Designing a minibinder against a Clostridium ATP-cone domain

This site on an ATP-cone domain-containing protein from Clostridium mixes aromatic and aliphatic side chains with serines, lysines and glutamates, mostly on helices. A binder has to cover the nonpolar surface without stranding the neighbouring polar groups away from water or a partner.

Target sequence: MNIIKKTGRIEEFQTSKIRQSLLSASQEATEPLSDAELKLIEKEINNILSKLNKTETSSYEVFAICLNVLKELGFKAICKSYLEGSISF

Starting 81-residue minibinder: MKSLEEAFKELFKESKKKKGKPRPGYPGDPINNETGFLGFLNHLADNPIIEKMFISVLSDFDPKMAKKVKQVIELIKKERQ

In silico complex, binder last:
């Protein structure tokens, strides 16, 4: 599966590349994610992407999916930190 | 009636009152600048499932902002008809 960057550039999508953003958000929320929790979040992101049945995704799409997964799994403080780190509300 | 450009600039101005570290869903693609934020809203206008996900999350934390974001997205959709 490929990801379309906001510049229009295409590269291979890797869920491992969002790990640092997730860890940063979890540290800012003072709720550190374990390796097992990270793997669960990544698994759920991939599940949603698979259900969309698309050959390509975008950084915009991944951002929204990640927020949704964090909320659905009950990581509300991390979800808020992740959102606020990207969009200042 | 506000134009799309006016509505977006008002929304973006309001959205930048609190600064955080750039944290895109994927490295190198921040949405906390004017171009990136507009690109995100255009994507939501094109993708109703993704729009629903984002608006649901935003509504939990800032329901007034969620309404403003939805209004801008609806303006984008109208311009595409």

All structures and all gains or losses in binding are computed, with no experimental confirmation. Each candidate is made from the running best, initially the starting design, and compared with it. Substitutions are always in the binder and carry forward only where stated.

Candidate 1 combines p.Arg23Phe, p.Asn32Tyr, p.Glu51Gln and p.Lys68Val. Of these positions only the loop residue Arg23 is well engaged, forming a salt bridge with target Glu28 and hydrogen bonds to target Ser81, Gly85 and Ser86. The modelled interaction gets weaker. Phe23 lies against target Ser21, Ser24, Ala25 and Glu28 without those polar links, and a new backbone hydrogen bond from binder Tyr32 to target Ser86 apparently cannot compensate.

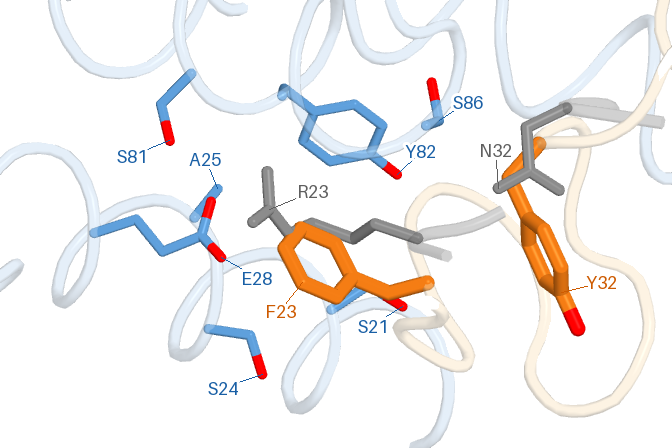
Binder p.Arg23Phe and p.Asn32Tyr near target Ser21, Glu28 and Ser86, with old side chains gray, new ones orange and target residues blue. Throughout, dashed lines are the polar contacts of just the one model drawn; a bond that most other predictions lack is treated as absent in the text.

Candidate 2 carries p.Lys17Ile, p.Phe54Trp, p.Val57Met and p.Phe61Asp. Along binder helix 3, Phe54 meets target Phe63, Leu67, Leu83 and Ile87, while Val57 meets target Leu67 and Lys71, and Phe61 target Cys79 and Lys80. The set is predicted to be severely damaging. No reliable bound arrangement emerges, so crowding and a charge against nonpolar surface are only plausible causes.

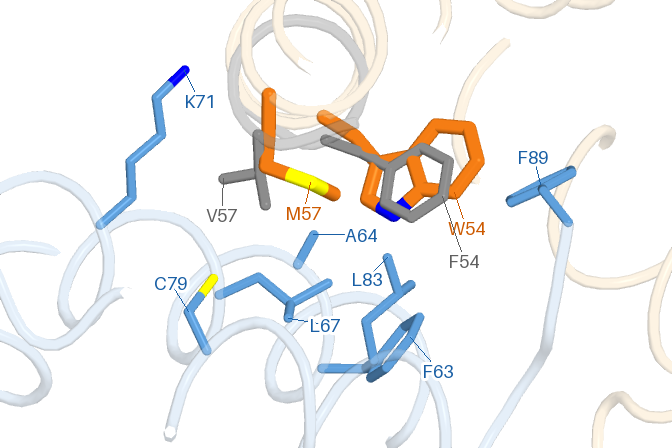
Binder p.Phe54Trp and p.Val57Met with target Phe63, Leu67, Lys71 and Leu83.

Candidate 3 introduces p.Lys17Gln, p.Gly25Phe, p.His43Phe and p.Met53Trp. In the binder's loop, Gly25 only grazes the target; His43 on helix 2 rests on target Tyr60, and Met53 on helix 3 against target Ile65 and Asn68. These substitutions are predicted to be tolerated. Phe25 reaches target Ser59, Tyr60, Phe63 and Ser86, and Trp53 adds target Ile48. Losses elsewhere, including packing by binder Ile49 and Ile50, may cancel the gain.

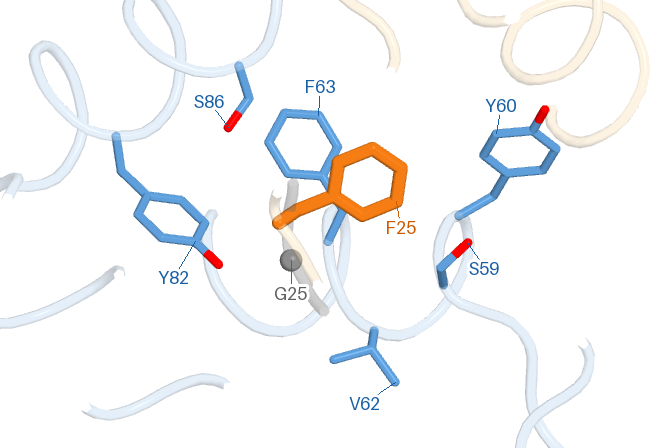
Binder p.Gly25Phe beside target Ser59, Tyr60 and Phe63.

Candidate 4 has p.Lys18His, p.Tyr26Ser, p.Ile49Trp and p.Phe54Leu. The loop's Tyr26 sits among target Ile3, Lys5, Phe13, Lys17 and Ser59, while binder Phe54 covers the patch around target Leu67. The modelled interaction weakens. Ser26 and Leu54 hardly reach the target, and their lost packing probably outweighs the new contacts of binder Trp49 with target Glu61 and Ile65.

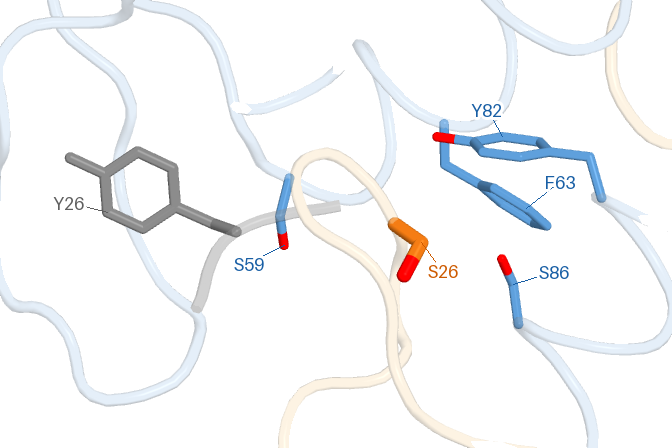
Binder p.Tyr26Ser near target Tyr82 and Ser86, with the old binder superimposed on the new pose.

Candidate 5 makes p.Tyr26His, p.Phe37Trp, p.Phe40Leu and p.Met53Gln. On binder helix 2, Phe37 touches target Ile87, and Phe40 spans target Tyr60, Phe63 and Ile87. Here the modelled interaction gets much weaker. Leu40 keeps only target Tyr60, Gln53 loses target Ile65, and His26 offers just a backbone hydrogen bond to target Ser21. Thinner nonpolar packing in several places is the likely cause.

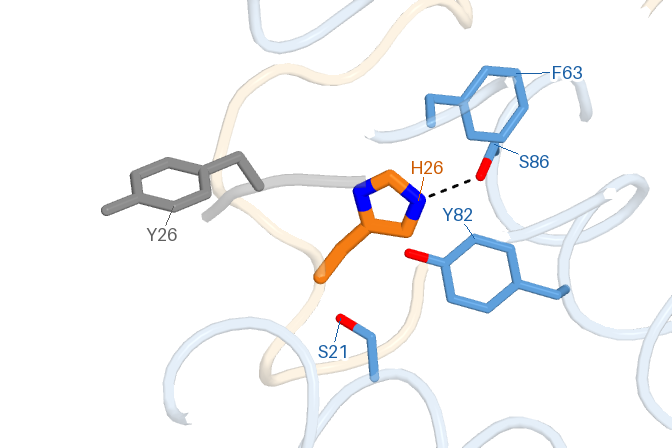
Binder p.Tyr26His near target Ser21 and Tyr82, with the old binder overlaid on the new pose.

Candidate 6 brings together p.Lys17Glu, p.Lys18Ala, p.Phe40Leu and p.Leu58Phe. The Lys18 backbone hydrogen-bonds to target Ser88, Leu58 touches target Phe89, and Phe40 lies across target Tyr60, Phe63 and Ile87. The combination is predicted to be damaging. Phe58 retains its partner, but the hydrogen bond goes and Leu40 falls short of target Ile87, suggesting that leucine covers this surface less well than a ring.

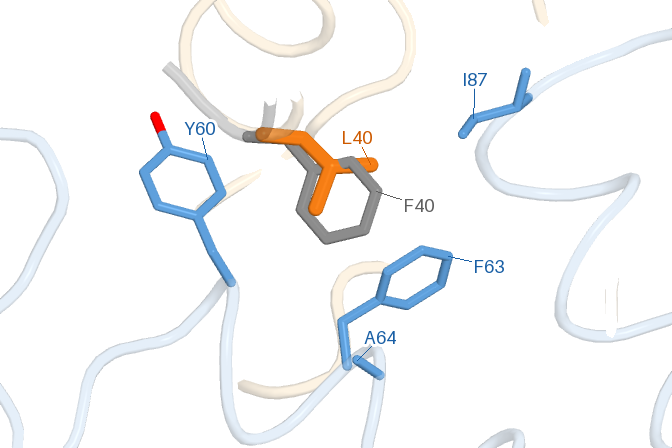
Binder p.Phe40Leu with target Tyr60, Phe63 and Ile87.

Candidate 7 contains p.Gly25Val, p.Gly39Ile, p.Asp60Trp and p.Met65Arg. Both glycines make marginal contact, Asp60 forms a salt bridge with target Lys71, and Met65 touches target Phe89. The modelled interaction is essentially unchanged. Val25 meets target Ser59 and Phe63, Ile39 meets target Tyr60, and Trp60 lies along target Lys71, Lys76 and Cys79. Added packing may roughly repay the lost charge pairing.

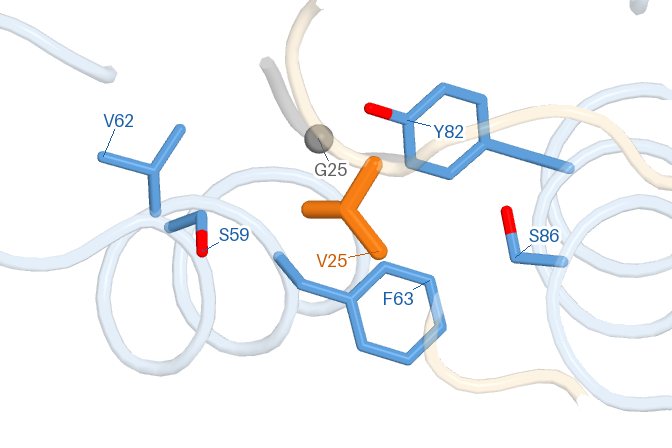
Binder p.Gly25Val beside target Ser59 and Phe63.

Candidate 8 carries p.Lys17Tyr, p.Asp29Trp, p.Met53His and p.Phe54Leu. The loop's Asp29 pairs with target Lys5 and hydrogen-bonds to target Lys6 and Ser59, while binder Met53 and Phe54 supply helix 3 packing. The modelled interaction gets weaker. Trp29 and Leu54 are left with glancing contacts, and binder Ile31 loses target Tyr60 and Phe63, so both loop and helix may contribute.

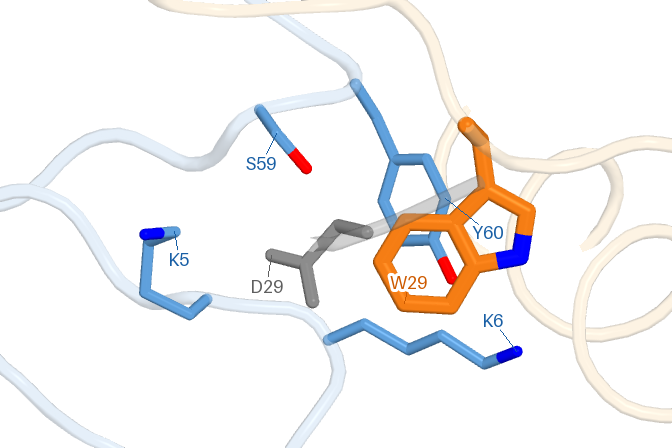
Binder p.Asp29Trp near target Lys5, Lys6 and Ser59, with the old binder superimposed on the new pose.

Candidate 9 combines p.Lys16Ser, p.Lys18Tyr, p.Phe40Val and p.Met53Gly. Phe40 starts against target Tyr60, Phe63 and Ile87, and Met53 against target Ile65 and Asn68. This is predicted to be highly damaging. Val40 reaches only target Tyr60, and Gly53 has no side chain to bury. Lost nonpolar contact again seems responsible, despite Tyr18 finding target Ile87.

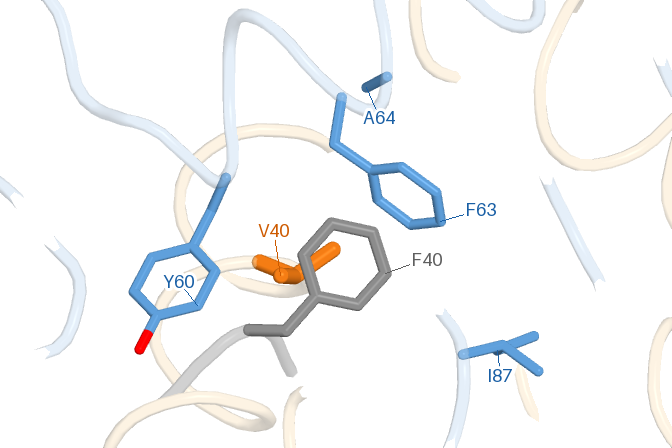
Binder p.Phe40Val with target Tyr60, Phe63 and Ile87.

Candidate 10 introduces p.Lys21Arg, p.Ile31Ser, p.Phe54Ser and p.Phe61Tyr. The loop's Ile31 contacts target Tyr60, Phe63, Ser86 and Ile87, overlapping the surface under binder Phe54; Phe61 meets target Cys79 and Lys80. The modelled interaction weakens sharply. The binder cannot be placed with confidence, but small polar serines would be expected to cover this hydrophobic surface poorly.

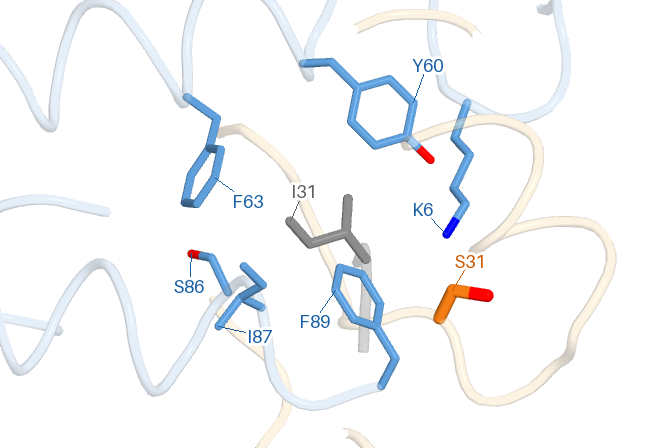
Binder p.Ile31Ser with target Tyr60, Phe63, Ser86 and Ile87.

Candidate 11 has p.Lys16Asn, p.Asp29Val, p.Ile50Val and p.Phe61Met. Asp29 makes polar links to target Lys5, Lys6 and Ser59, and Ile50 on helix 3 touches target Glu61 and Ile65. The substitutions are predicted to be damaging. Val29 rests on target Ser59 and Tyr60 without hydrogen bonding, Val50 loses target Ile65, and Met61 trades target Cys79 for Leu83. Any of these could matter.

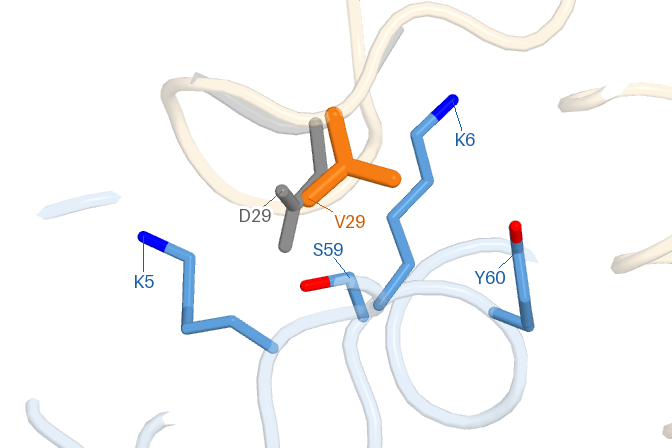
Binder p.Asp29Val near target Lys5, Ser59 and Tyr60.

Candidate 12 makes p.Ile50Lys, p.Phe54Arg, p.Phe61Val and p.Asp62His. The first three positions line helix 3, facing target Ile65, Leu67 and Cys79 respectively; Asp62 has no lasting partner. A much weaker modelled interaction results. There is no dependable complex to inspect, though burying positive charges on a nonpolar face is probably costly.

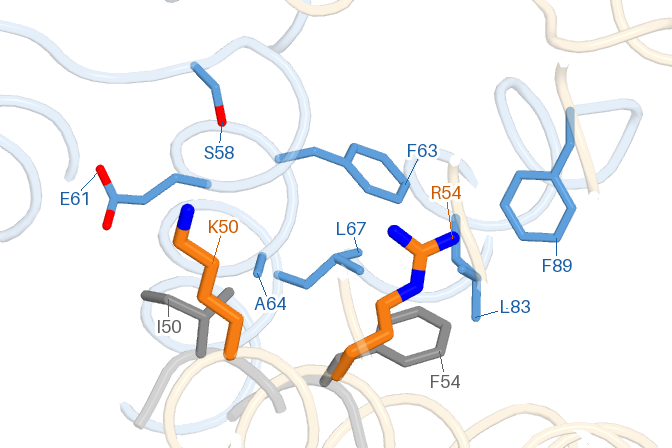
Binder p.Phe54Arg and p.Ile50Lys with target Glu61, Phe63 and Leu67.

Candidate 13 contains p.Tyr26Met, p.Pro30Tyr, p.Gly39Leu and p.Met53Tyr. Tyr26 lies by target Phe13 and Lys17, the Pro30 backbone hydrogen-bonds to target Lys6, and Met53 touches target Ile65 and Asn68. The set is predicted to be tolerated. Met26 contacts only target Ser21, but Tyr30 and Leu39 both reach target Tyr60, and Tyr53 adds target Ile48 and Ala64, perhaps making up the difference.

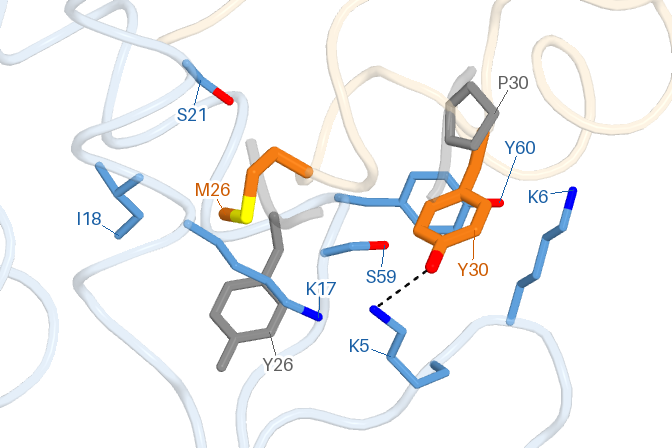
Binder p.Tyr26Met and p.Pro30Tyr near target Lys6, Ser21 and Tyr60.

Candidate 14 carries p.Gly20Thr, p.Tyr26Val, p.Met53Thr and p.Phe54Tyr. Beforehand, Tyr26 lies by target Lys17, Met53 by target Ile65, and Phe54 in the hydrophobic patch. The modelled interaction gets far weaker. The binder shifts, Val26 meets target Ser21, and Tyr54 hydrogen-bonds to target Ser86 while losing target Leu83 and Ile87. The added hydroxyl may suit the patch poorly, although its effect is not isolated.

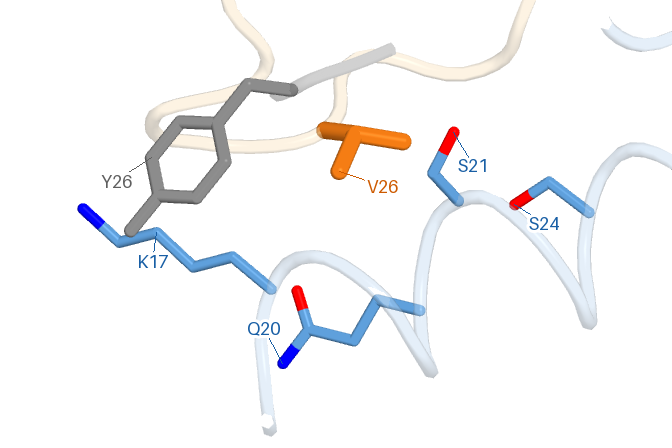
Binder p.Tyr26Val near target Lys17 and Ser21, with the old binder overlaid on the new pose.

Candidate 15 alters the loop with p.Arg23Ile, p.Pro30Glu, p.Ile31Leu and p.Asn32Arg. Arg23 pairs with target Glu28, Pro30 hydrogen-bonds to target Lys6, Ile31 covers target Tyr60 and Phe63, and Asn32 brushes target Ser86. The combination is predicted to be advantageous and becomes the running best. Ile23 fits against target Ser21, Ser24, Ala25, Tyr82 and Gly85, while Arg32 hydrogen-bonds to target Gly85 and Ser88. Binder Glu30 takes over from Asp29 in pairing with target Lys5, and binder Lys21 picks up target Glu28. The loop may benefit from adding nonpolar surface while both target charges stay paired.

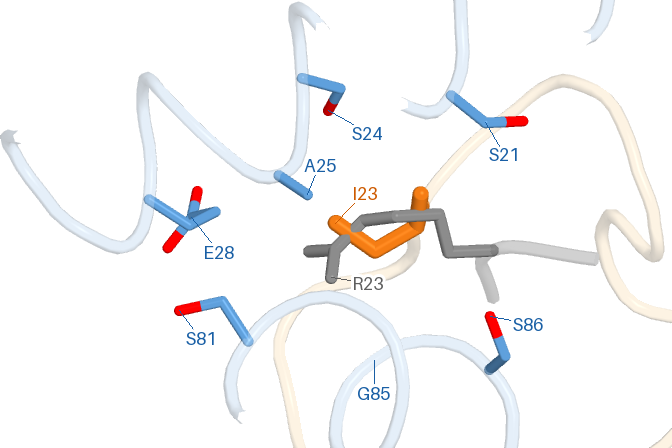
Binder p.Arg23Ile with target Ser21, Ser24, Ala25 and Glu28.

Candidate 16 adds p.Tyr26Asp, p.Arg32Gln, p.Ser56Asp and p.Ile73Val to that design. Tyr26 now has target Ile3, Phe13, Ile18 and Val62 among its neighbours, Arg32 bonds to target Gly85 and Ser88, and Ser56 to target Lys71. The modelled interaction weakens. Asp26 turns to target Tyr82 and Ser86, and binder Pro24 loses its hydrogen bond to target Ser21. A carboxylate probably fits the tyrosine's nonpolar surroundings poorly.

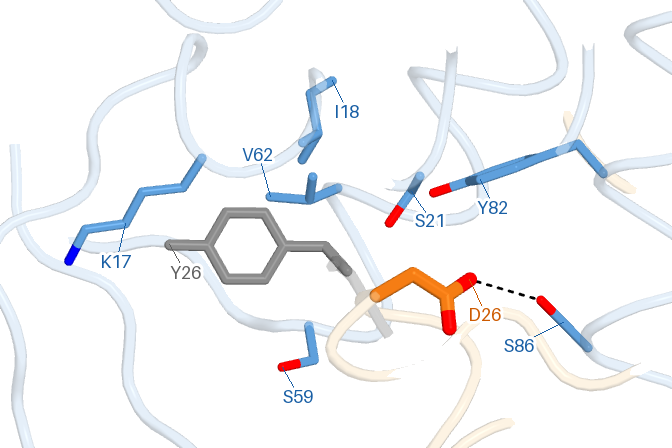
Binder p.Tyr26Asp near target Ile18, Val62, Tyr82 and Ser86.

Candidate 17 combines p.Ile23Pro, p.Tyr26Phe, p.Pro27Ala and the reversion p.Leu31Ile. Ile23 lies along the target helix bearing Ser21, the Tyr26 backbone hydrogen-bonds to target Ser21 and Tyr82, and Pro27 touches target Ser59, Phe63 and Ser86. The result is predicted to be damaging. Pro23 retains only target Gly85, and Phe26 still packs but lacks the hydrogen bonds. Relocating a proline may distort the loop.

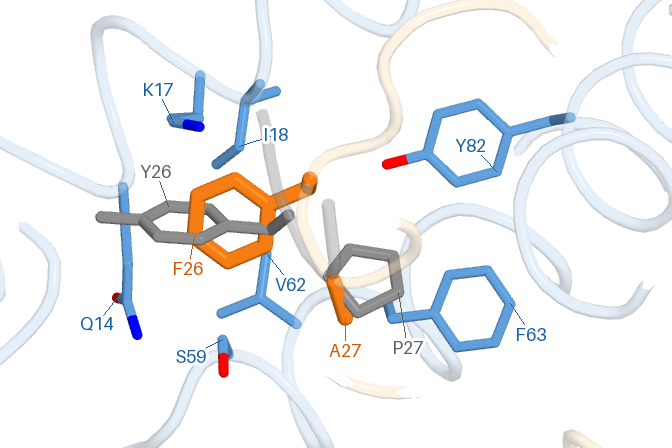
Binder p.Tyr26Phe and p.Pro27Ala with target Lys17, Ser59, Phe63 and Tyr82.

Candidate 18 introduces p.Gly20Lys, p.Tyr26Val, p.Ser56Asn and p.Asp62Ser. Gly20 skims target Glu84, Tyr26 occupies its site by target Phe13 and Val62, Ser56 hydrogen-bonds to target Lys71, and Asp62 is unengaged. The modelled interaction gets much stronger, making this the running best. Lys20 forms a salt bridge with target Glu84, Ser62 meets target Phe89, and the backbones of binder Ser15 and Lys18 bond to target Ser88. Val26 keeps contact with target Lys17, Ser59 and Val62, and backbone bonds to target Ser21 and Tyr82. Since the same valine appears in candidate 14, its value probably depends on the accompanying substitutions.

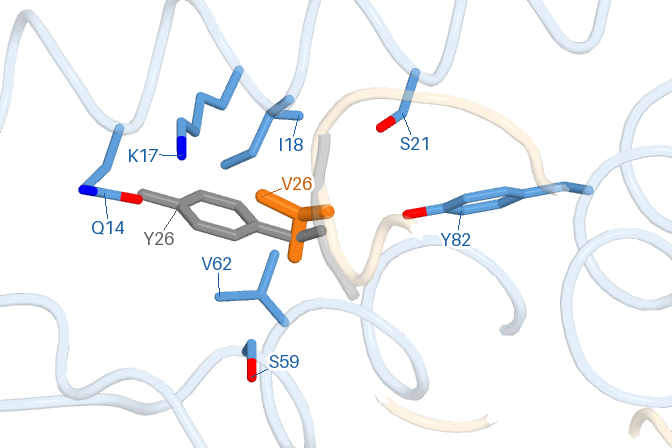
Binder p.Tyr26Val with target Lys17, Ser21, Val62 and Tyr82.

The overall best is candidate 18, predicted to bind much more strongly than the starting design through a confidently modelled interface. It carries p.Gly20Lys, p.Arg23Ile, p.Tyr26Val, p.Pro30Glu, p.Ile31Leu, p.Asn32Arg, p.Ser56Asn and p.Asp62Ser.

Final sequence: MKSLEEAFKELFKESKKKKKKPIPGVPGDELRNETGFLGFLNHLADNPIIEKMFINVLSDFSPKMAKKVKQVIELIKKERQ

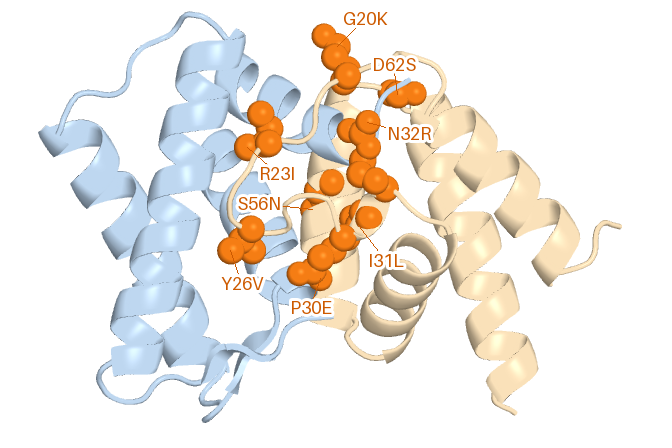
The final complex, with the target pale blue, the binder pale orange and side chains that differ from the start as orange spheres.

The predictions favor keeping binder Phe40, Phe54 and Phe61 over the surface formed by target Tyr60, Phe63, Leu67, Cys79, Leu83 and Ile87, supported by aliphatic residues at binder positions 31, 50 and 57. Every candidate replacing one of those phenylalanines has weaker predicted binding, though always alongside other substitutions. Binder position 53 appears to accept methionine or a large aromatic, while extra bulk at 25 and 39 brings no evident gain.

In the binder's loop, the predictions favor isoleucine at 23 and a hydrophobic residue at 26 whose backbone can still bond to target Ser21 and Tyr82. They also favor polar partners around the rim: binder Lys20 for target Glu84, binder Glu30 for target Asn2 and Ser59, binder Arg32 for the backbone of target Gly85, and binder backbone groups for target Ser88. They argue against shrinking the central hydrophobic side chains or making them polar or charged, against hydrophobic replacements for binder Asp29, and against proline at binder position 23 or aspartate at 26.